The starting design was a 123-residue nanobody directed at a RidA family protein from Aromatoleum. All structures were modelled, and every effect on binding is a prediction drawn from them rather than a measurement.

Target sequence: MSEITRIGGNHRMSNVVRFQNVLYLAGQVPDKADAPFADQTREVLGKVENVLNANGSRKENILSAQIFITDMRHFQTMNEVWDQWVPDGHAPARATVEARLASPGKLIEVCVIAAVAD

Starting nanobody: QVQLVESGGGLVQAGGSLRLSCTASGRTDNLYTMAWFRQAPGKERDRVSAINVDDGRTWYHDSVKGRFTISRDNAKNTVYLQMNSLKPEDTAVYYCAALVFDEDYDYSVKVYWGQGTQVTVSS

The predicted pose of the binder on its target:
């Protein structure tokens, strides 16, 4: 029977949950709430990549990405940043929806499921 | 903020061993993962090994599995990387990283990096 491992967090949530060879990441948001949307997107994608790399994975192993943005008028800008970041031939299953986020000024949140690379 | 100090790098012959250490200081109460990365000349920083602070569970890149061992001393907020059977391809700057869980409204992660320590393996 495969073990569920919960990494980082508190009584309410885990930052990473591992089951078998799959990593479930908590939603990542930018720290710099006053930054322009593109910069917030780059920051969030960087956070995702750092968490994956520290957990035996990498951005090429992303299976699913759920993206929340506060305003769909940002959608084209999000895709411009995303297209520069996503590795050729490794686009994940992706969905993007408009949502109000928990903190004012934070314009994007990304929830990732990824395979462990090794 | 978290500060990371690495030590233990150096020059070693192929087949030799080195032990790296990394000590975390500052606001470490929500530090949950410590990891080693390496960056060879002209290459991107790549993952090596990680250890979960709470339960001691470890992970290793396939290229180092069986040769490298990560461990920690909870009392000192220190992690170690024991590197055995070293090869010239292990030559890189080795960086320590700490993942810190932010319990504020967003529960975002913060990643802190050390300055790096050079490991050189001669043939």
């Amino acid at each position: 029977m495969s073990e569920i491992t919960r990494i980082g967090g508190n009584h309410r949530m885990s930052n990473v949950v591992r089951f078998q060879n799959v990593l479930y990441l908590a939603g990542q948001v930018p720290d710099k709430a006053d930054a322009p949307f593109a910069d917030q997107t780059r920051e969030v994608l960087g956070k995702v990549e750092n968490v994956l790399n520290a957990n035996g994975s990498r951005k090429e192993n992303i299976l699913s990405a759920q993206i929340f943005i506060t305003d769909m008028r940002h959608f084209q800008t999000m895709n411009e940043v995303w297209d520069q970041w996503v590795p050729d031939g490794h686009a994940p299953a992706r969905a993007t929806v408009e949502a109000r986020l928990a903190s004012p000024g934070k314009l994007i949140e990304v929830c990732v499921i990824a395979a462990v690379a090794d | 903020q978290v500060q990371l100090v690495e030590s233990g790098g150096g020059l070693v012959q192929a087949g030799g061993s080195l032990r790296l250490s990394c000590t975390a200081s500052g606001r470490t109460d929500n530090l949950y993962t410590m990891a080693w990365f390496r960056q060879a000349p002209g290459k991107e920083r790549d993952r090596v090994s990680a250890i979960n602070v709470d339960d001691g569970r470890t992970w290793y890149h396939d290229s180092v599995k069986g040769r490298f061992t990560i461990s920690r001393d909870n009392a000192k907020n220190t992690v170690y990387l024991q590197m055995n059977s070293l090869k010239p391809e292990d030559t890189a700057v080795y960086y320590c990283a700490a993942l810190v869980f932010d319990e504020d409204y967003d529960y975002s992660v913060k990643v802190y990096w050390g300055q790096g320590t050079q490991v050189t393996v001669s043939s």

Numbering is sequential along each chain, not by an antibody scheme. The nanobody's Y32, N52, F101 and Y107 covered the target's strand and loop from I7 to N15, while its F37, R47, A50, L99, V109 and V111 lay along the target helix spanning G46 to N55. Salt bridges joined binder R57 and D106 to target E3 and K106, respectively. Each design was compared with its parent, the best design up to that point.

## Design 1: T33Y

The change T33Y, in CDR1, was predicted to stabilize binding and was kept. Threonine had only grazed target I7 and A54, whereas tyrosine packed against A54. The pose also shifted, and binder R47 left target N53 to form a salt bridge with E49. The larger side chain probably filled space beside the helix, although its effect cannot be separated from the shift.

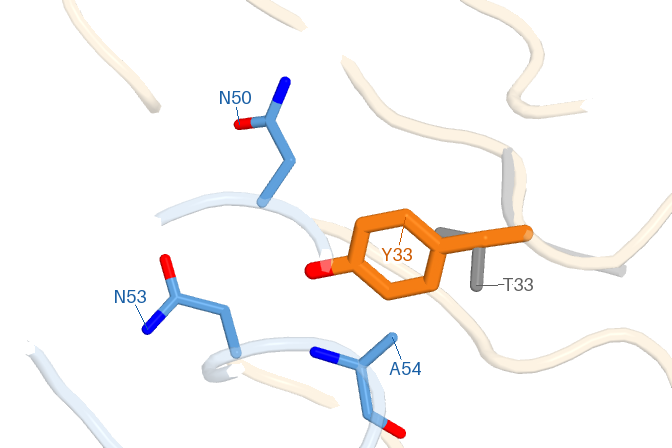
T33Y near target N50, N53 and A54 (blue), with the old side chain (gray) laid onto the new pose beside its replacement (orange). The close-ups each come from a single predicted structure, whose polar contacts are dashed; the text goes by what most predictions agree on, which may be fewer bonds.

## Design 2: D55E and V109L

Against the parent, D55E in CDR2 with V109L in CDR3 won on predicted binding, and both were carried forward. Aspartate had made no steady contact, but the longer glutamate reached target R18 to form a salt bridge. Leucine packed against target N15 instead of K47 and V51. This comparison alone could not divide the credit.

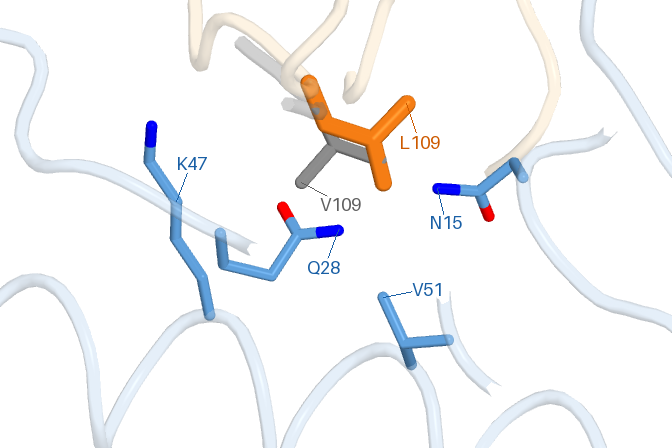
V109L among target N15, Q28, K47 and V51.

## Design 3: L109F

With L109F, the nanobody was expected to bind far less strongly, so leucine stayed. The ring touched target N15 and V51, but the backbone hydrogen bond to target Q28 disappeared, and binder Y33 lost its packing against V51. Phenylalanine may have been too bulky for this shared space.

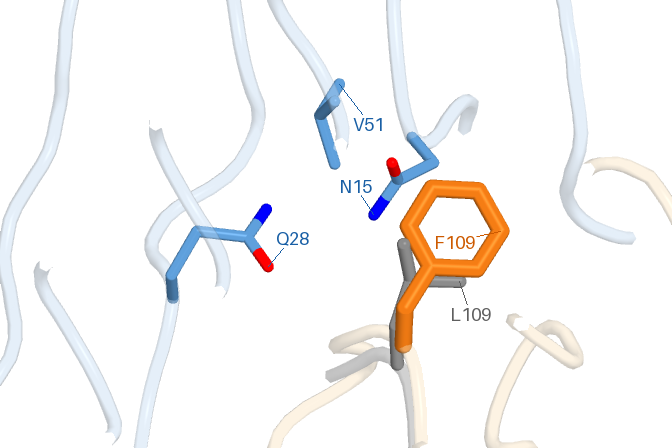
L109F beside target N15, Q28 and V51.

## Design 4: Y33A

Y33A was computed to destabilize binding and was dropped. In the parent, tyrosine hydrogen-bonded to target N15 and N55 and rested against V51 and A54, linking strand and helix. Alanine merely brushed A54 and was presumably too short to span the two surfaces.

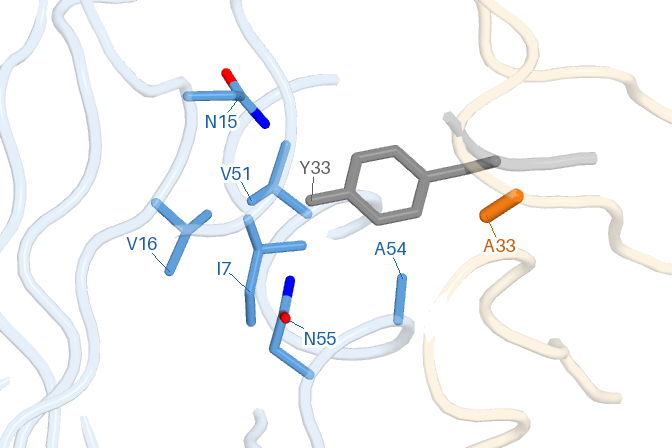
Y33A with target N15, V51, A54 and N55.

## Design 5: L99I

L99I, in CDR3, lost heavily to the parent on predicted binding and was discarded. Leucine had made only glancing contact with target N50 and V51, yet with isoleucine the complex could not be modelled reliably. Branching near the backbone may have disturbed the loop, but there were no contacts from which to judge.

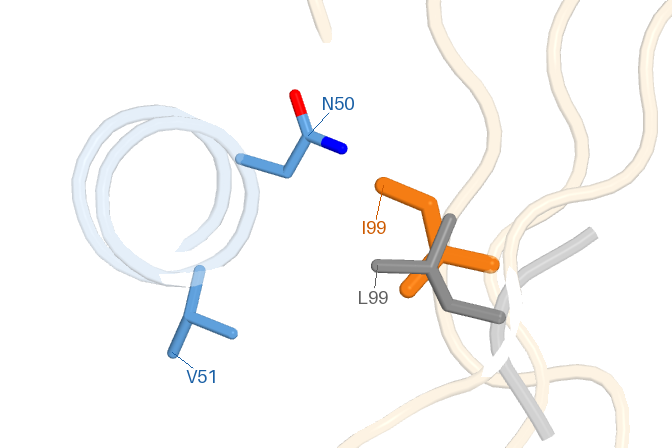
L99I with target N50 and V51.

## Design 6: F101W

A nanobody carrying F101W in CDR3 was predicted to bind less strongly, and the parent stood. Phenylalanine had lain against target G9, N10 and M13. Tryptophan lost N10, and binder Y32 no longer packed against target G9, suggesting that the larger ring fitted this loop less well.

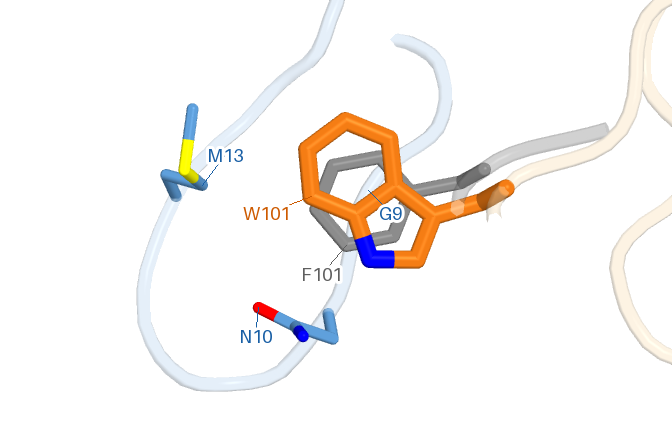
F101W against target G9, N10 and M13.

## Design 7: L99F

For L99F, the computed verdict was stabilizing, and this design became the parent. Phenylalanine packed against target N50, which leucine had hardly reached, and binder Y33 gained packing against target N15. The ring probably extended the reach toward the helix while avoiding isoleucine's early branch.

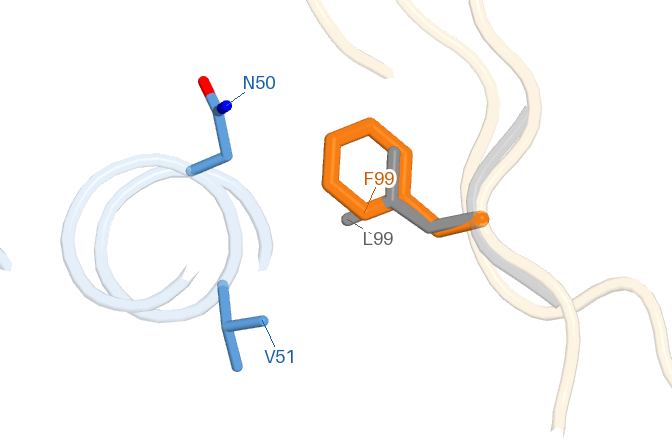
L99F beside target N50 and V51.

## Design 8: Y32V

Y32V, in CDR1, beat the parent on predicted binding and was retained. Valine kept the contact with target G8 but gave up tyrosine's packing and hydrogen bond at G9. Those local losses do not explain the gain. It may have arisen elsewhere, as binder R47 met target N50 and binder S108 hydrogen-bonded to the backbone of target G27.

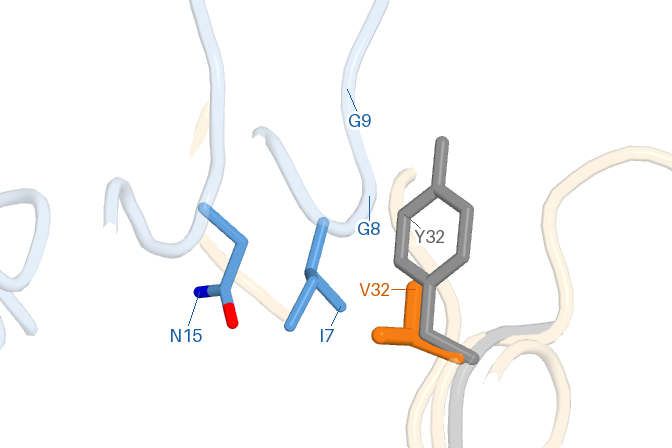
Y32V near target I7, G8, G9 and N15.

## Design 9: D54E, W59Y, D102G and Y105E

With D54E and W59Y in CDR2 and D102G and Y105E in CDR3, the nanobody was expected to bind more strongly, and all four changes were adopted. E54 hydrogen-bonded to the backbone of target G8, which aspartate had only skimmed. Y59 lay against target N53, as tryptophan had. G102 lightly touched target N10, whereas aspartate had lacked a steady partner.

E105 lost all of tyrosine's contacts with target P30, D31 and K106. The set evidently tolerated that loss, but no single change could be credited with the gain.

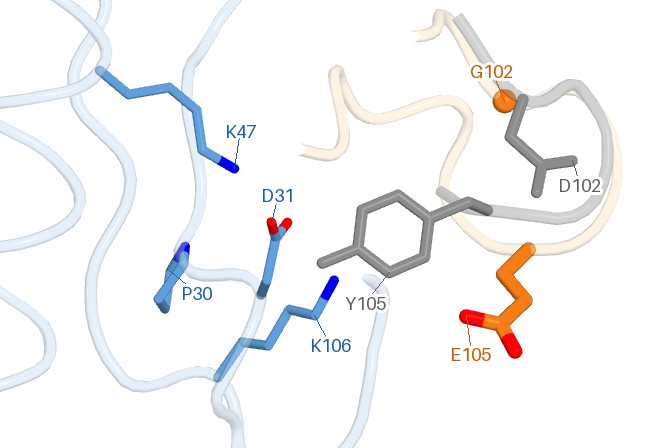
Y105E and D102G with target P30, D31, K47 and K106.

## Design 10: L109V

The reversion L109V was predicted to be about neutral for binding, so leucine remained. Valine traded packing against target N15 for K47 and V51 and preserved the backbone hydrogen bond to K47. Either aliphatic residue seemed adequate, hinting that D55E mattered more in design 2, although the background had since changed.

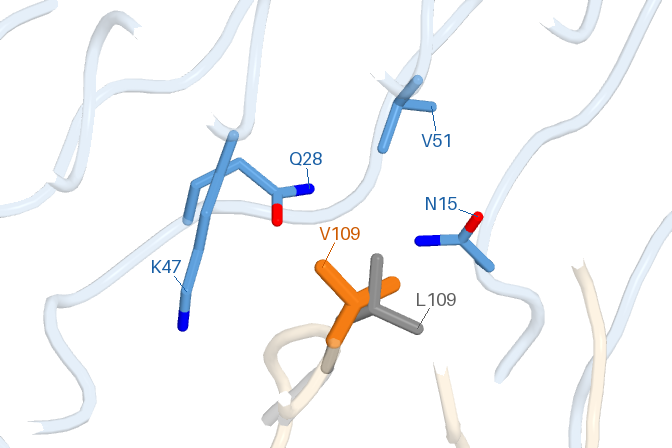
L109V among target N15, Q28, K47 and V51.

## Design 11: G102S and V111D

Against the parent, G102S with V111D, both in CDR3, lost by a wide margin on predicted binding, and neither was kept. Serine found no steady partner. V111 had packed against target K47 and made a backbone hydrogen bond to target D31, whereas aspartate only grazed K47 and N50. Losing a hydrophobic contact and placing a negative charge near D31 could be costly, but so could losing glycine's flexibility.

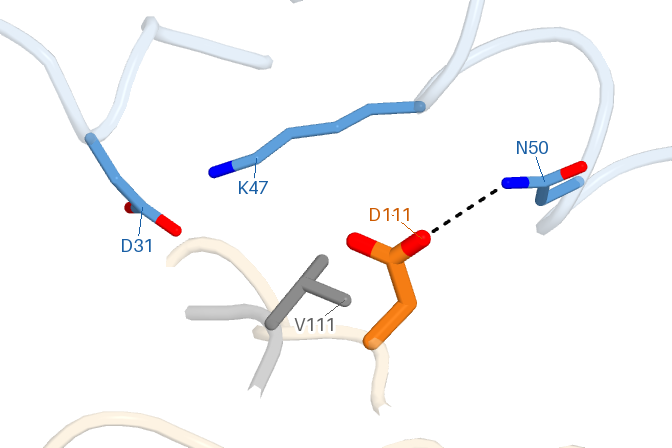
V111D near target D31, K47 and N50.

## Design 12: E55G and F101Y

With E55G and F101Y, the nanobody was predicted to bind much more weakly, and the pair was rejected. Glycine removed both the salt bridge to target R18 and the packing against I7. Tyrosine held target G9, M13 and N15 but, like tryptophan earlier, lost N10. Either change, or both, could have been responsible.

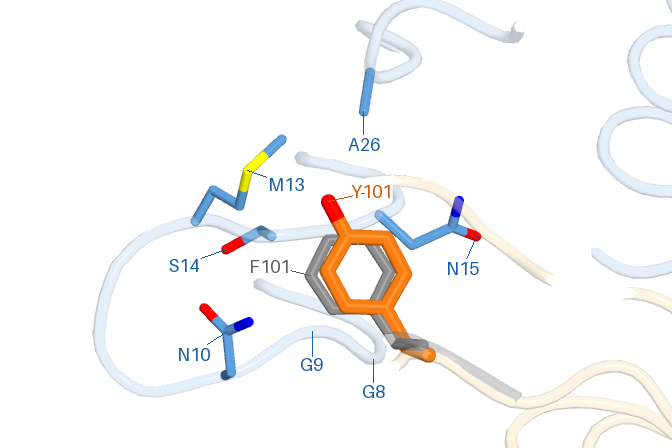
F101Y against target G9, N10, M13 and N15.

## Design 13: Y59I

Y59I was modelled as destabilizing for binding and was set aside. Both residues packed against target N53, so the direct contact did not explain the result. Neighbouring contacts rearranged, with some gains, but binder Y33 and F37 lost their packing against target N55 and N50, respectively.

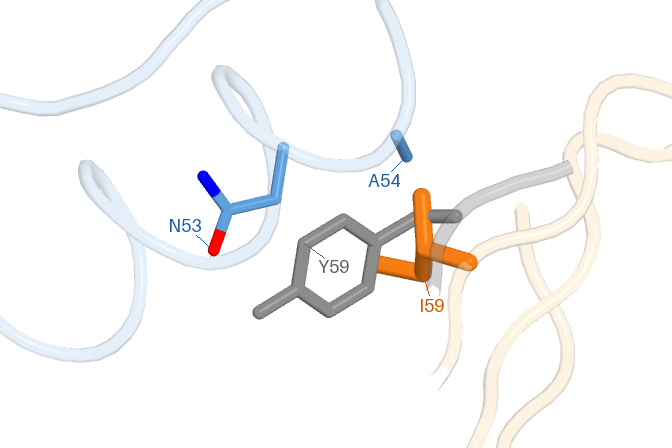
Y59I beside target N53 and A54.

## Design 14: Y59W

Y59W roughly tied with the parent on predicted binding, and tyrosine stayed. Tryptophan also rested against target N53, while binder R47 exchanged hydrogen bonds to target G46 and N50 for one to N53. Together with the isoleucine result, this suggested that a flat aromatic face mattered more than the particular ring.

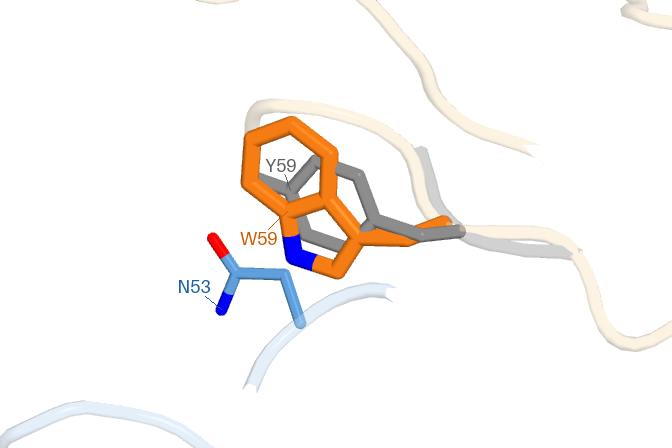
Y59W beside target N53.

## Design 15: Y33F and F101P

A nanobody bearing Y33F and F101P was expected to bind far less strongly, and the parent was retained. Lacking the hydroxyl, F33 packed against target I7, A54 and N55 but made no hydrogen bonds to N15 or N55. Proline gave up F101's packing across the target loop and scarcely reached G8. Both losses plausibly contributed, in unknown proportion.

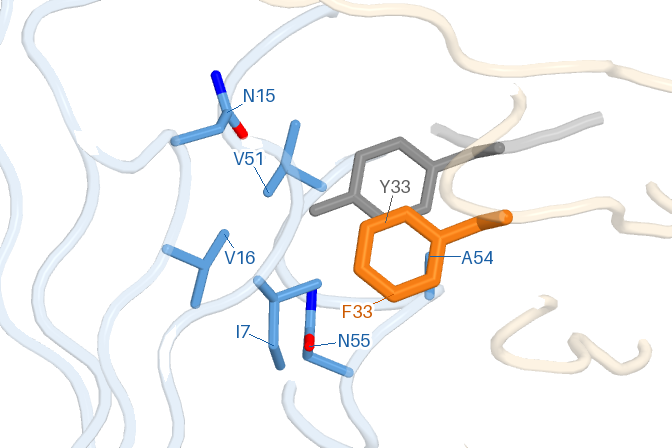
Y33F with target I7, N15, A54 and N55.

## The final design

Design 9 was the best overall, with a confidently modelled interface and far better predicted binding than the start. It carried Y32V, T33Y, D54E, D55E, W59Y, L99F, D102G, Y105E and V109L.

Final nanobody: QVQLVESGGGLVQAGGSLRLSCTASGRTDNLVYMAWFRQAPGKERDRVSAINVEEGRTYYHDSVKGRFTISRDNAKNTVYLQMNSLKPEDTAVYYCAAFVFGEDEDYSLKVYWGQGTQVTVSS

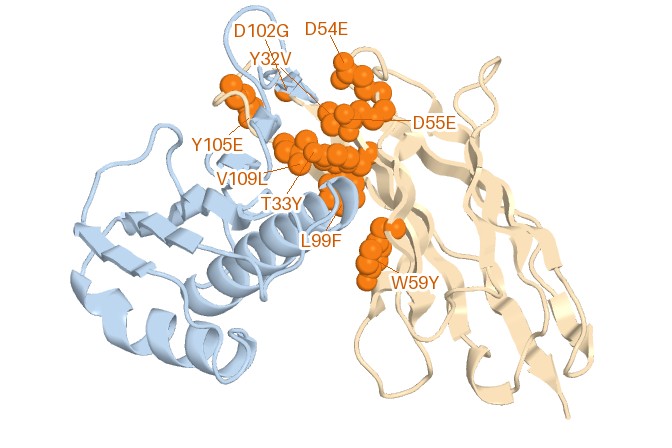
The final complex, with the target pale blue, the binder pale orange and side chains that differ from the start as orange spheres.

## What the target wanted from a binder

The predictions favoured a binder that held both the target's I7 to N15 segment and its G46 to N55 helix. Tyrosine at binder position 33 bridged them through packing and hydrogen bonds, with phenylalanine at 101 on the loop and phenylalanine at 99 on the helix. Around these, the models preferred valine to tyrosine at 32, an aromatic ring at 59, and leucine or valine at 109. Glutamate at 54 and 55, facing target G8 and R18, and valine at 111, against target K47, were supported only by combined changes. Binder R47, R57 and D106 formed salt bridges with target E49, D118 and K106 but were never varied.

The predictions argued against alanine at 33, isoleucine at 59 or 99, and added bulk in the form of tryptophan at 101 or phenylalanine at 109. They also strongly disfavoured the pairs G102S with V111D, E55G with F101Y, and Y33F with F101P. Larger rings appeared most useful at 33 and 99, where the side chains they replaced had fallen just short of the target.